Substitutions in a minibinder directed at a Luteibacter DUF3757 protein

The starting design is a 71-residue minibinder that lays its first and third helices against strands and loops of a DUF3757 domain-containing protein from an unclassified Luteibacter.

Target sequence: MSSTKTMTVSLAMAIAMTAWATHAAAADMSCPAAGSIRQNGETKDGDIAYEAVSGAHTWKGEVSQYDDAKLHLEGLSFAGASLINSKDKHWASCDYKATDGNSLRMSLDMEGNAVSPANAKAWKSVAAGKETCTQSTSEACTFK

Starting binder sequence: SADERLKAYRRRLRLLFWEFEDNPGDLEVVRRAEEVLQEMRRIAEGDPEREEAVEYSYAKMRRKIAEGLAA

Computed backbone of the complex, before any changes:
């Protein structure tokens, strides 16, 4: 009674099926919703750290510990996005404004991968390696 | 007031730091940030707490320049 041969064939077929399942296209990205931004401790320099988790991505921001007023997160609104492809640096940044005139930038390092507009008509080239989108909602500024 | 003027300069400085991060080769942004910091020092002169905050901003500019050169 030998069932050893059957196990070998089953393993090979499972590997082939797994390879095809990994070809699903990634969705376009956008800046995190202002309401998802949370204070997350301090930077090593003592500034106030902010974080937003959006899908598989963690966005990071900071404000100076010497700002006169704590950033009031409940009043933040999206103000625009920027895509940076400069030399070996590639990142996206998202700007938010508070009702008191304070502001926050949330950034995502693209880890060496170039970043580009997904809905190109919403974006403008404003300098070499820099594109910006100032739509009224973060979902209207998509990139990949 | 001195505090209101310093608050406005800190907000302007934050925008300059973001401009520098986007293009670390732009030394004109560094020059403008130094001008802002010099004015902040003048306003803060004689008040130890205000002076401490201004010197913190100077230290932050030096760190951002060093980070940009290492990139």
């Amino acid at each position: 009674m030998s069932s050893t041969k059957t196990m070998t064939v089953s393993l090979a077929m499972a590997i082939a099926m797994t390879a095809w399942a990994t070809h699903a296209a990634a969705a376009d990205m956008s800046c995190p919703a202002a309401g998802s931004i949370r204070q997350n401790g301090e930077t090593k320099d003592g500034d106030i750290a902010y974080e937003a988790v959006s899908g598989a991505h963690t966005w990071k921001g900071e404000v100076s510990q010497y700002d006169d007023a704590k950033l009031h997160l409940e009043g933040l609104s999206f103000a625009g996005a920027s895509l940076i492809n400069s030399k070996d640096k590639h990142w996206a940044s998202c700007d938010y404004k508070a009702t008191d005139g304070n502001s926050l930038r949330m950034s995502l390092d693209m880890e060496g991968n170039a970043v580009s507009p997904a809905n190109a008509k919403a974006w403008k080239s404003v300098a070499a390696g820099k594109e910006t989108c100032t739509q009224s909602t973060s979902e209207a500024c998509t990139f990949k | 007031s001195a505090d209101e003027r310093l608050k406005a300069y800190r907000r302007r400085l934050r925008l300059l730091f973001w401009e520098f991060e986007d293009n670390p080769g732009d030394l004109e942004v560094v020059r403008r940030a130094e001008e802002v910091l010099q004015e902040m020092r003048r306003i803060a002169e004689g008040d130890p707490e205000r002076e401490e905050a201004v010197e913190y901003s100077y230290a932050k500019m030096r760190r951002k320049i060093a980070e940009g050169l290492a990139a």

On binder helix 1, K7, R10, R11 and R14 face acidic loops around target D67 and D100, while binder W18 and D22 lie near target R105. Helix 3 meets target D45, D47, E62, Q65 and Y66. All structures and binding effects described here, however reasonable, are computed and have not been measured. Each design alters the current lead, initially the starting design, and numbered positions always belong to the binder.

The first design substitutes R to Q at position 14, where arginine forms a salt bridge with target D67 and hydrogen bonds with target N102 and the S103 backbone. It is inferior by the score. Glutamine finds no lasting partner, and losing these bonds with nothing in exchange probably explains the decline.

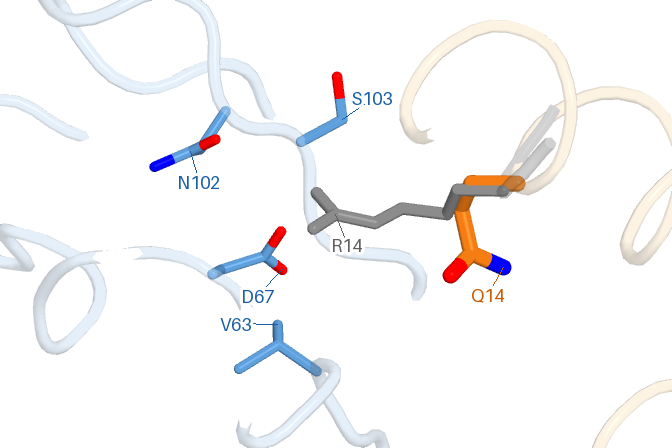
R to Q at position 14, with the old side chain gray, the new one orange and target V63, D67, N102 and S103 blue. Dashes in these pictures mark polar contacts in a single prediction; a bond that most other predictions lack is treated as absent in the text.

Next comes E to D at position 21, where glutamate only grazes target W91 and R105. The predicted effect is positive, and this design becomes the current lead. The aspartate rests against target W91 and makes a backbone hydrogen bond to target K89. Since the charge is unchanged, the shorter side chain likely fits better.

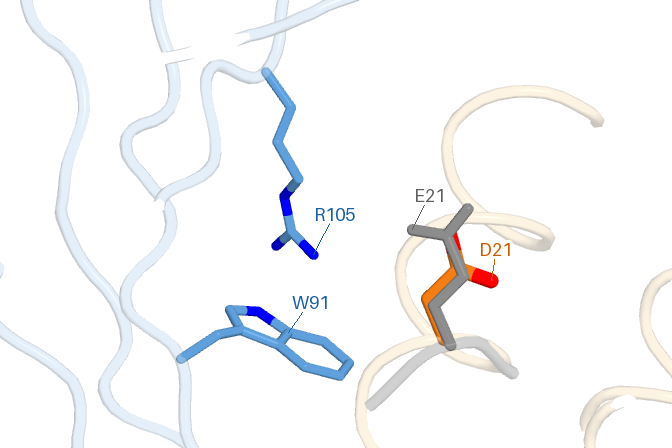
E to D at position 21, beside target W91 and R105.

One design combines R to E at position 10, E to Q at position 52 and A to E at position 53. The arginine pairs with target D67, and the other two residues touch target Y66. The combination is predicted to be damaging. Binder E53 still contacts the tyrosine, Q52 hardly does, and E10 puts negative charge near target D67. Repulsion is a plausible cause, though it is not isolated.

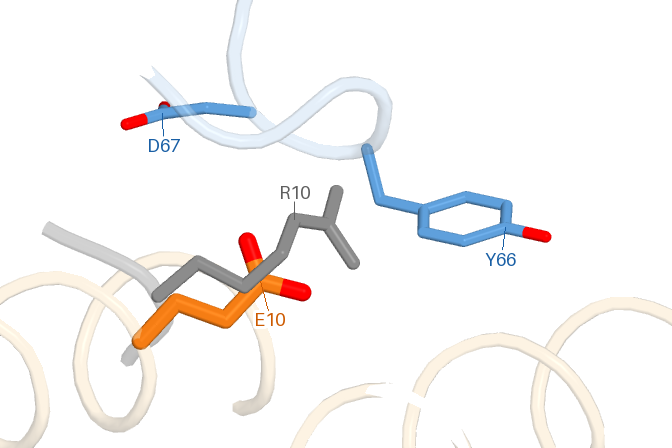
R to E at position 10, near target Y66 and D67.

Another makes R to A at position 10, R to K at position 14 and P to I at position 24. Both arginines bridge to target D67, while the loop proline brushes target K89. The predicted effect is neutral. Alanine loses its contact, but lysine reproduces the bonds of binder R14 and isoleucine leans on target K89, so losses and gains may cancel.

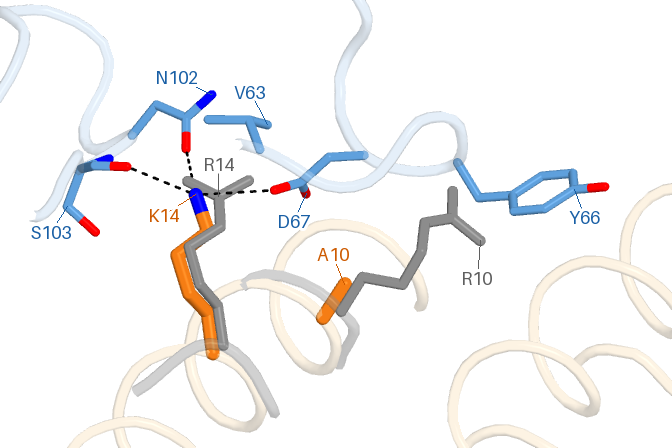
R to K at position 14 and R to A at position 10, with target Y66, D67, N102 and S103.

The arginine bonded to target D67, N102 and S103 is then changed alone, R to F at position 14. This design is far inferior by the score. The ring settles on target V63 and S64, and binder E52 loses hold of target Y66. A bulky nonpolar group seems poorly suited to this polar site.

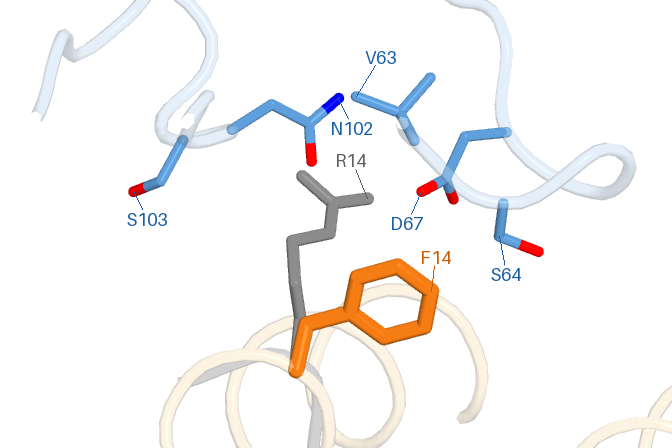
R to F at position 14, among target V63, S64, D67, N102 and S103.

The following design carries D to E at position 21, E to K at position 52 and Y to H at position 56. Beforehand, the aspartate contacts target K89 and W91, the glutamate bonds to target Y66, and the tyrosine bonds to target D45 and D47 while lying against Q65 and Y66. The predicted effect is negative. Contacts with target W91 and Q65 disappear, and lysine scarcely reaches target Y66. Undoing the earlier gain at position 21 probably contributes.

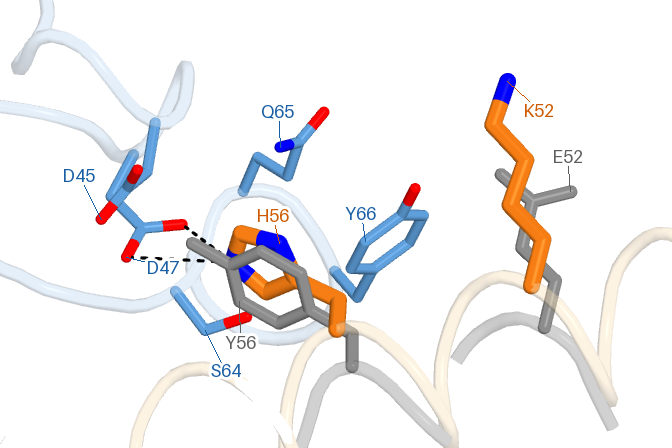
Y to H at position 56 and E to K at position 52, with target D45, D47, Q65 and Y66.

Taken alone, E to K at position 52 replaces the glutamate bonded to target Y66. It is predicted to be tolerated, and the current lead stands. Lysine makes little contact, suggesting that this bond is dispensable and that the preceding decline arises mainly from the other substitutions.

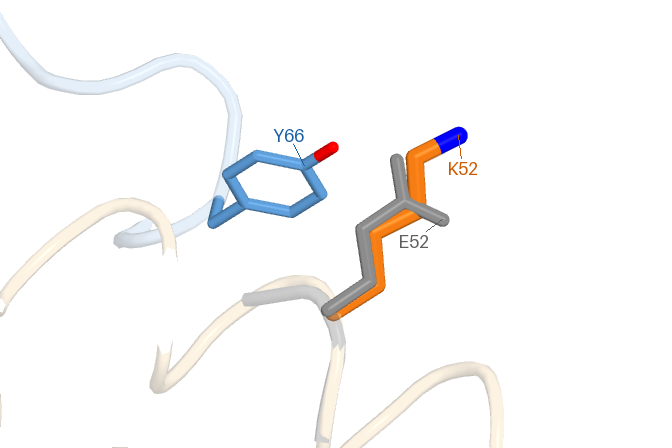
E to K at position 52, beside target Y66.

Three helix 1 substitutions follow together: R to Q at position 11, R to T at position 14 and W to F at position 18. The old residues respectively touch target D100 and N102; D67, N102 and S103; and S103 through R105. The design is superior by the score and becomes the current lead. Glutamine hydrogen bonds to target N102 and the D100 backbone, while binder K7 takes over the salt bridge to target D100. Phenylalanine adds contact with target D95 and a backbone hydrogen bond to target R105. Threonine touches little, so these gains presumably outweigh the loss of the bonds at position 14.

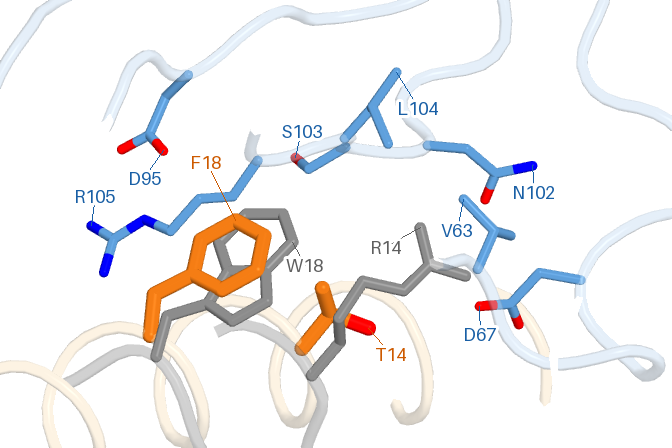
W to F at position 18 and R to T at position 14, with target D67, D95 and N102 through R105.

This lead receives T to K at position 14, F to W at position 18 and Y to H at position 56. Threonine skims target D67 and S103, phenylalanine covers target D95 and S103 through R105, and tyrosine spans target D45, D47 and S64 through Y66. The set is predicted to be damaging. Lysine bonds to target N102 and S103, but tryptophan lacks the target D95 contact and histidine loses the hydrogen bonds to the target backbone. Either ring change could be responsible.

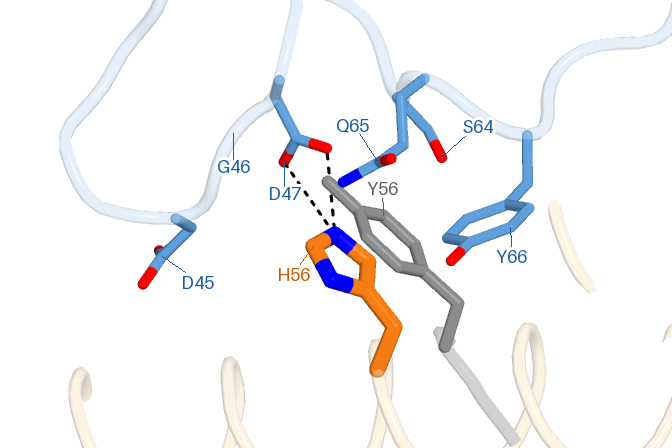
Y to H at position 56, with target D45 through D47 and S64 through Y66.

The substitution Q to N at position 11 shortens an amide that bonds to target N102 and the D100 backbone. Its predicted effect is negative. Asparagine bonds to the target G101 backbone instead, and binder K7 loses its salt bridge with target D68. The extra reach of glutamine appears useful.

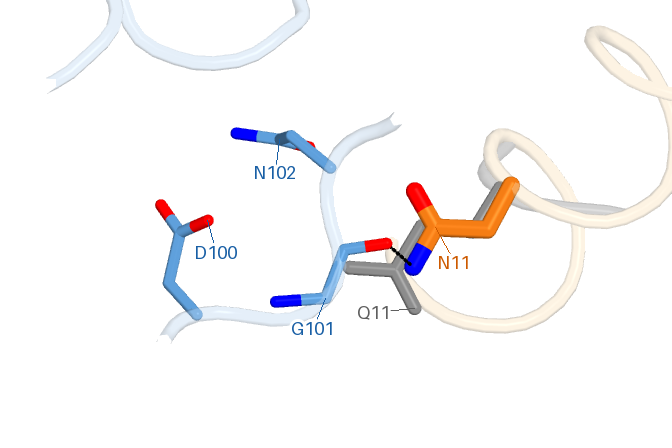
Q to N at position 11, beside target D100, G101 and N102.

The next design joins F to D at position 18, A to V at position 53 and Y to H at position 56. Phenylalanine lies over target D95 and R105, and the other two residues flank target Y66. The predicted effect is strongly negative. Aspartate pairs with target R105 but sits near the like charge of target D95. Valine keeps its contact, while histidine again lacks the backbone bonds. Lost aromatic packing and repulsion may both contribute.

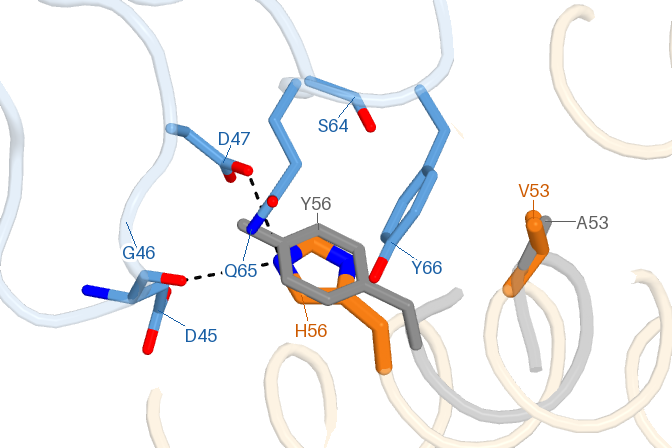
Y to H at position 56 and A to V at position 53, with target D45, D47, Q65 and Y66.

With A to G at position 53, a methyl group touching target Y66 is removed. The design is about level by the score and is not carried forward. Glycine makes almost no contact, so this small patch of packing probably matters little.

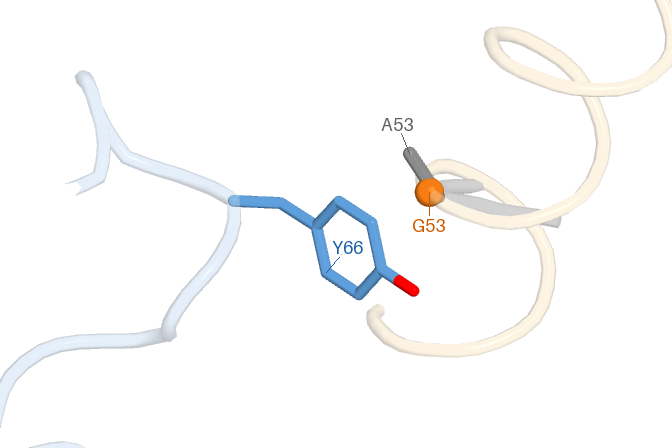
A to G at position 53, next to target Y66.

Another design makes D to Y at position 22, A to I at position 53 and R to K at position 63. Aspartate bridges target R105 and K130, alanine touches target Y66, and arginine pairs with target D45. Together the substitutions are predicted to be severely damaging. Isoleucine and lysine retain their partners, whereas tyrosine trades both salt bridges for hydrogen bonds to target S82 and D95, making position 22 the likeliest cause.

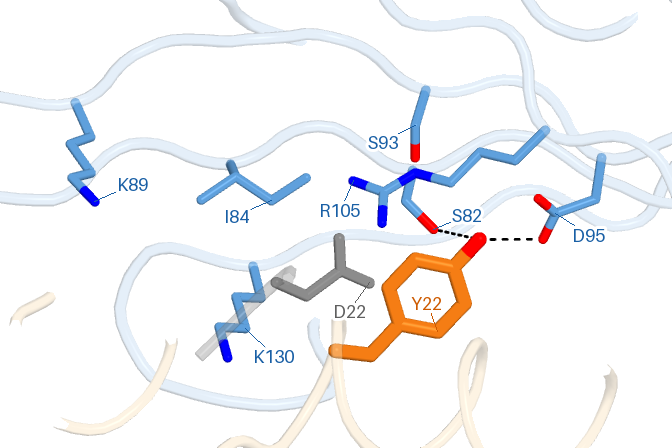
D to Y at position 22, among target S82, I84, D95, R105 and K130.

Then come K to V at position 7, D to A at position 22 and P to R at position 24. Lysine pairs with target D68 and D100, aspartate pairs with target R105 and K130, and proline has no regular partner. The result is far inferior by the score. The binder cannot be placed reliably, so no new contacts explain it, although removing two charged anchors is a reasonable suspect.

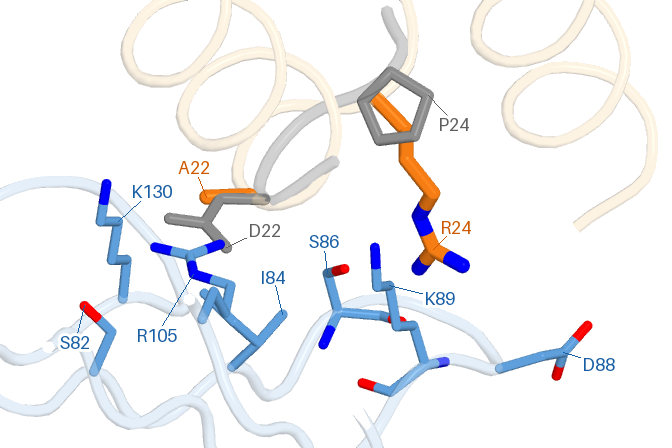
D to A at position 22 and P to R at position 24, overlaid on the earlier pose near target I84, K89, R105 and K130.

On its own, D to W at position 22 replaces the aspartate that touches target I84 and bridges R105 and K130. The predicted effect is large and negative. The binder shifts, with tryptophan against target W91 and D109, and binder K7 and Q11 lose their bonds to target D100. The aspartate's salt bridges likely help keep helix 1 in register.

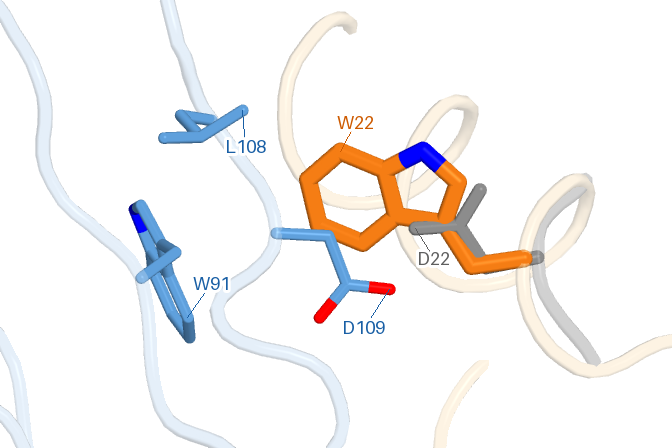
D to W at position 22, with the old binder overlaid on the new pose near target W91, L108 and D109.

The single substitution F to W at position 18 enlarges the ring covering target D95 and S103 through R105. It is inferior by the score. Tryptophan touches the same residues but lacks the backbone hydrogen bond to target R105, and binder K7 and Q11 shed some contacts. The smaller ring may seat the helix better, which supports a share for phenylalanine in the earlier gain.

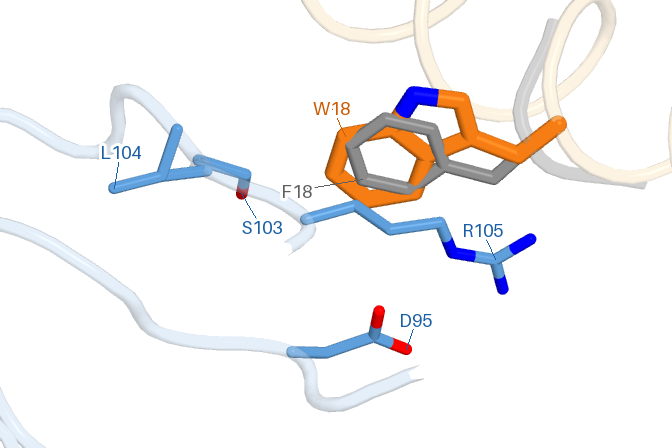
F to W at position 18, over target D95, S103, L104 and R105.

A further design combines F to L at position 18, D to N at position 22 and Y to F at position 56. The first two old residues share target R105, and the tyrosine bonds to target D45 and D47. This is predicted to be highly damaging. The binder moves, bringing leucine to target R105 and S107 and asparagine to target W91 and S107, while binder F56 packs without hydrogen bonding. The missing ring, charge and hydroxyl could each play a part.

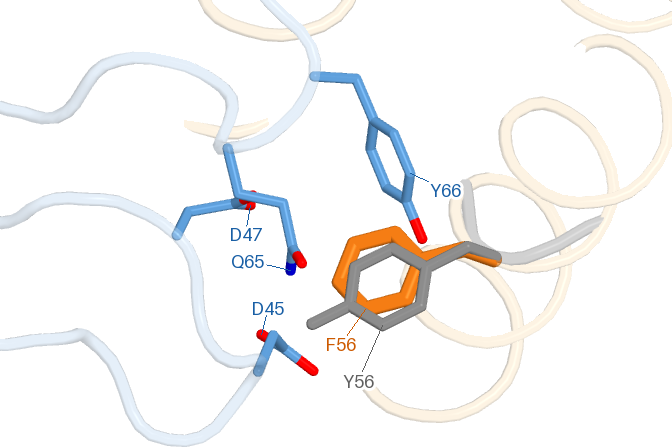
Y to F at position 56, with the old binder superposed on the new pose beside target D45, D47, Q65 and Y66.

The substitution F to Y at position 18 adds a hydroxyl to the ring lying on target D95 and S103 through R105. It is predicted to be tolerated, leaving the current lead in place. Tyrosine keeps contact with target L104 and R105 and adds a hydrogen bond to the R105 backbone, perhaps offsetting lost packing on target D95 and S103.

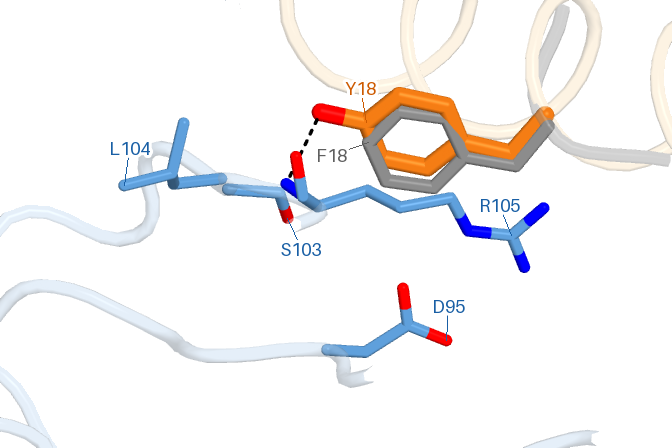
F to Y at position 18, with target D95, S103, L104 and R105.

The best design overall carries R to Q at position 11, R to T at position 14, W to F at position 18 and E to D at position 21. It is far superior to the start by the score, and its interface is predicted with confidence.

Final binder sequence: SADERLKAYRQRLTLLFFEFDDNPGDLEVVRRAEEVLQEMRRIAEGDPEREEAVEYSYAKMRRKIAEGLAA

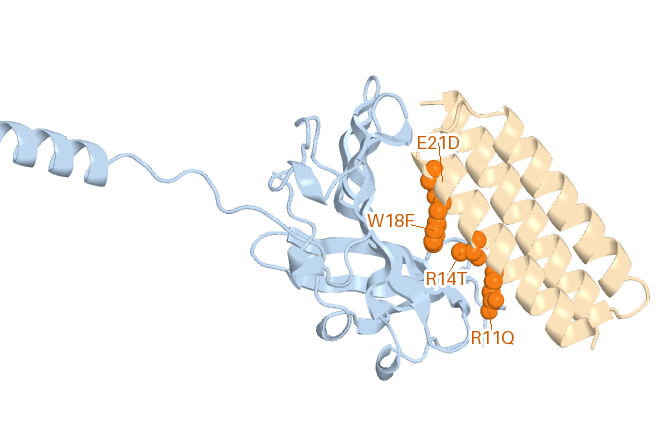
The final complex, with the target pale blue, the binder pale orange and side chains that differ from the start as orange spheres.

Against this target, the predictions favor aspartate at position 22, between target R105 and K130, and phenylalanine or tyrosine at position 18, over the strand bearing target R105. They prefer aspartate to glutamate at position 21 and glutamine to asparagine at position 11. Tyrosine at position 56 and positive charges at positions 7 and 10 also appear to suit the acidic surface, although that evidence comes only from combined substitutions. Positions 52 and 53 accept lysine and glycine, respectively, with little predicted change.

The predictions disfavor replacing the aspartate at position 22, tryptophan at position 18 and, less certainly, acidic groups beside target D67 or D95. At position 14, glutamine or phenylalanine alone is a poor exchange for arginine, whereas threonine is accommodated alongside binder Q11 and F18.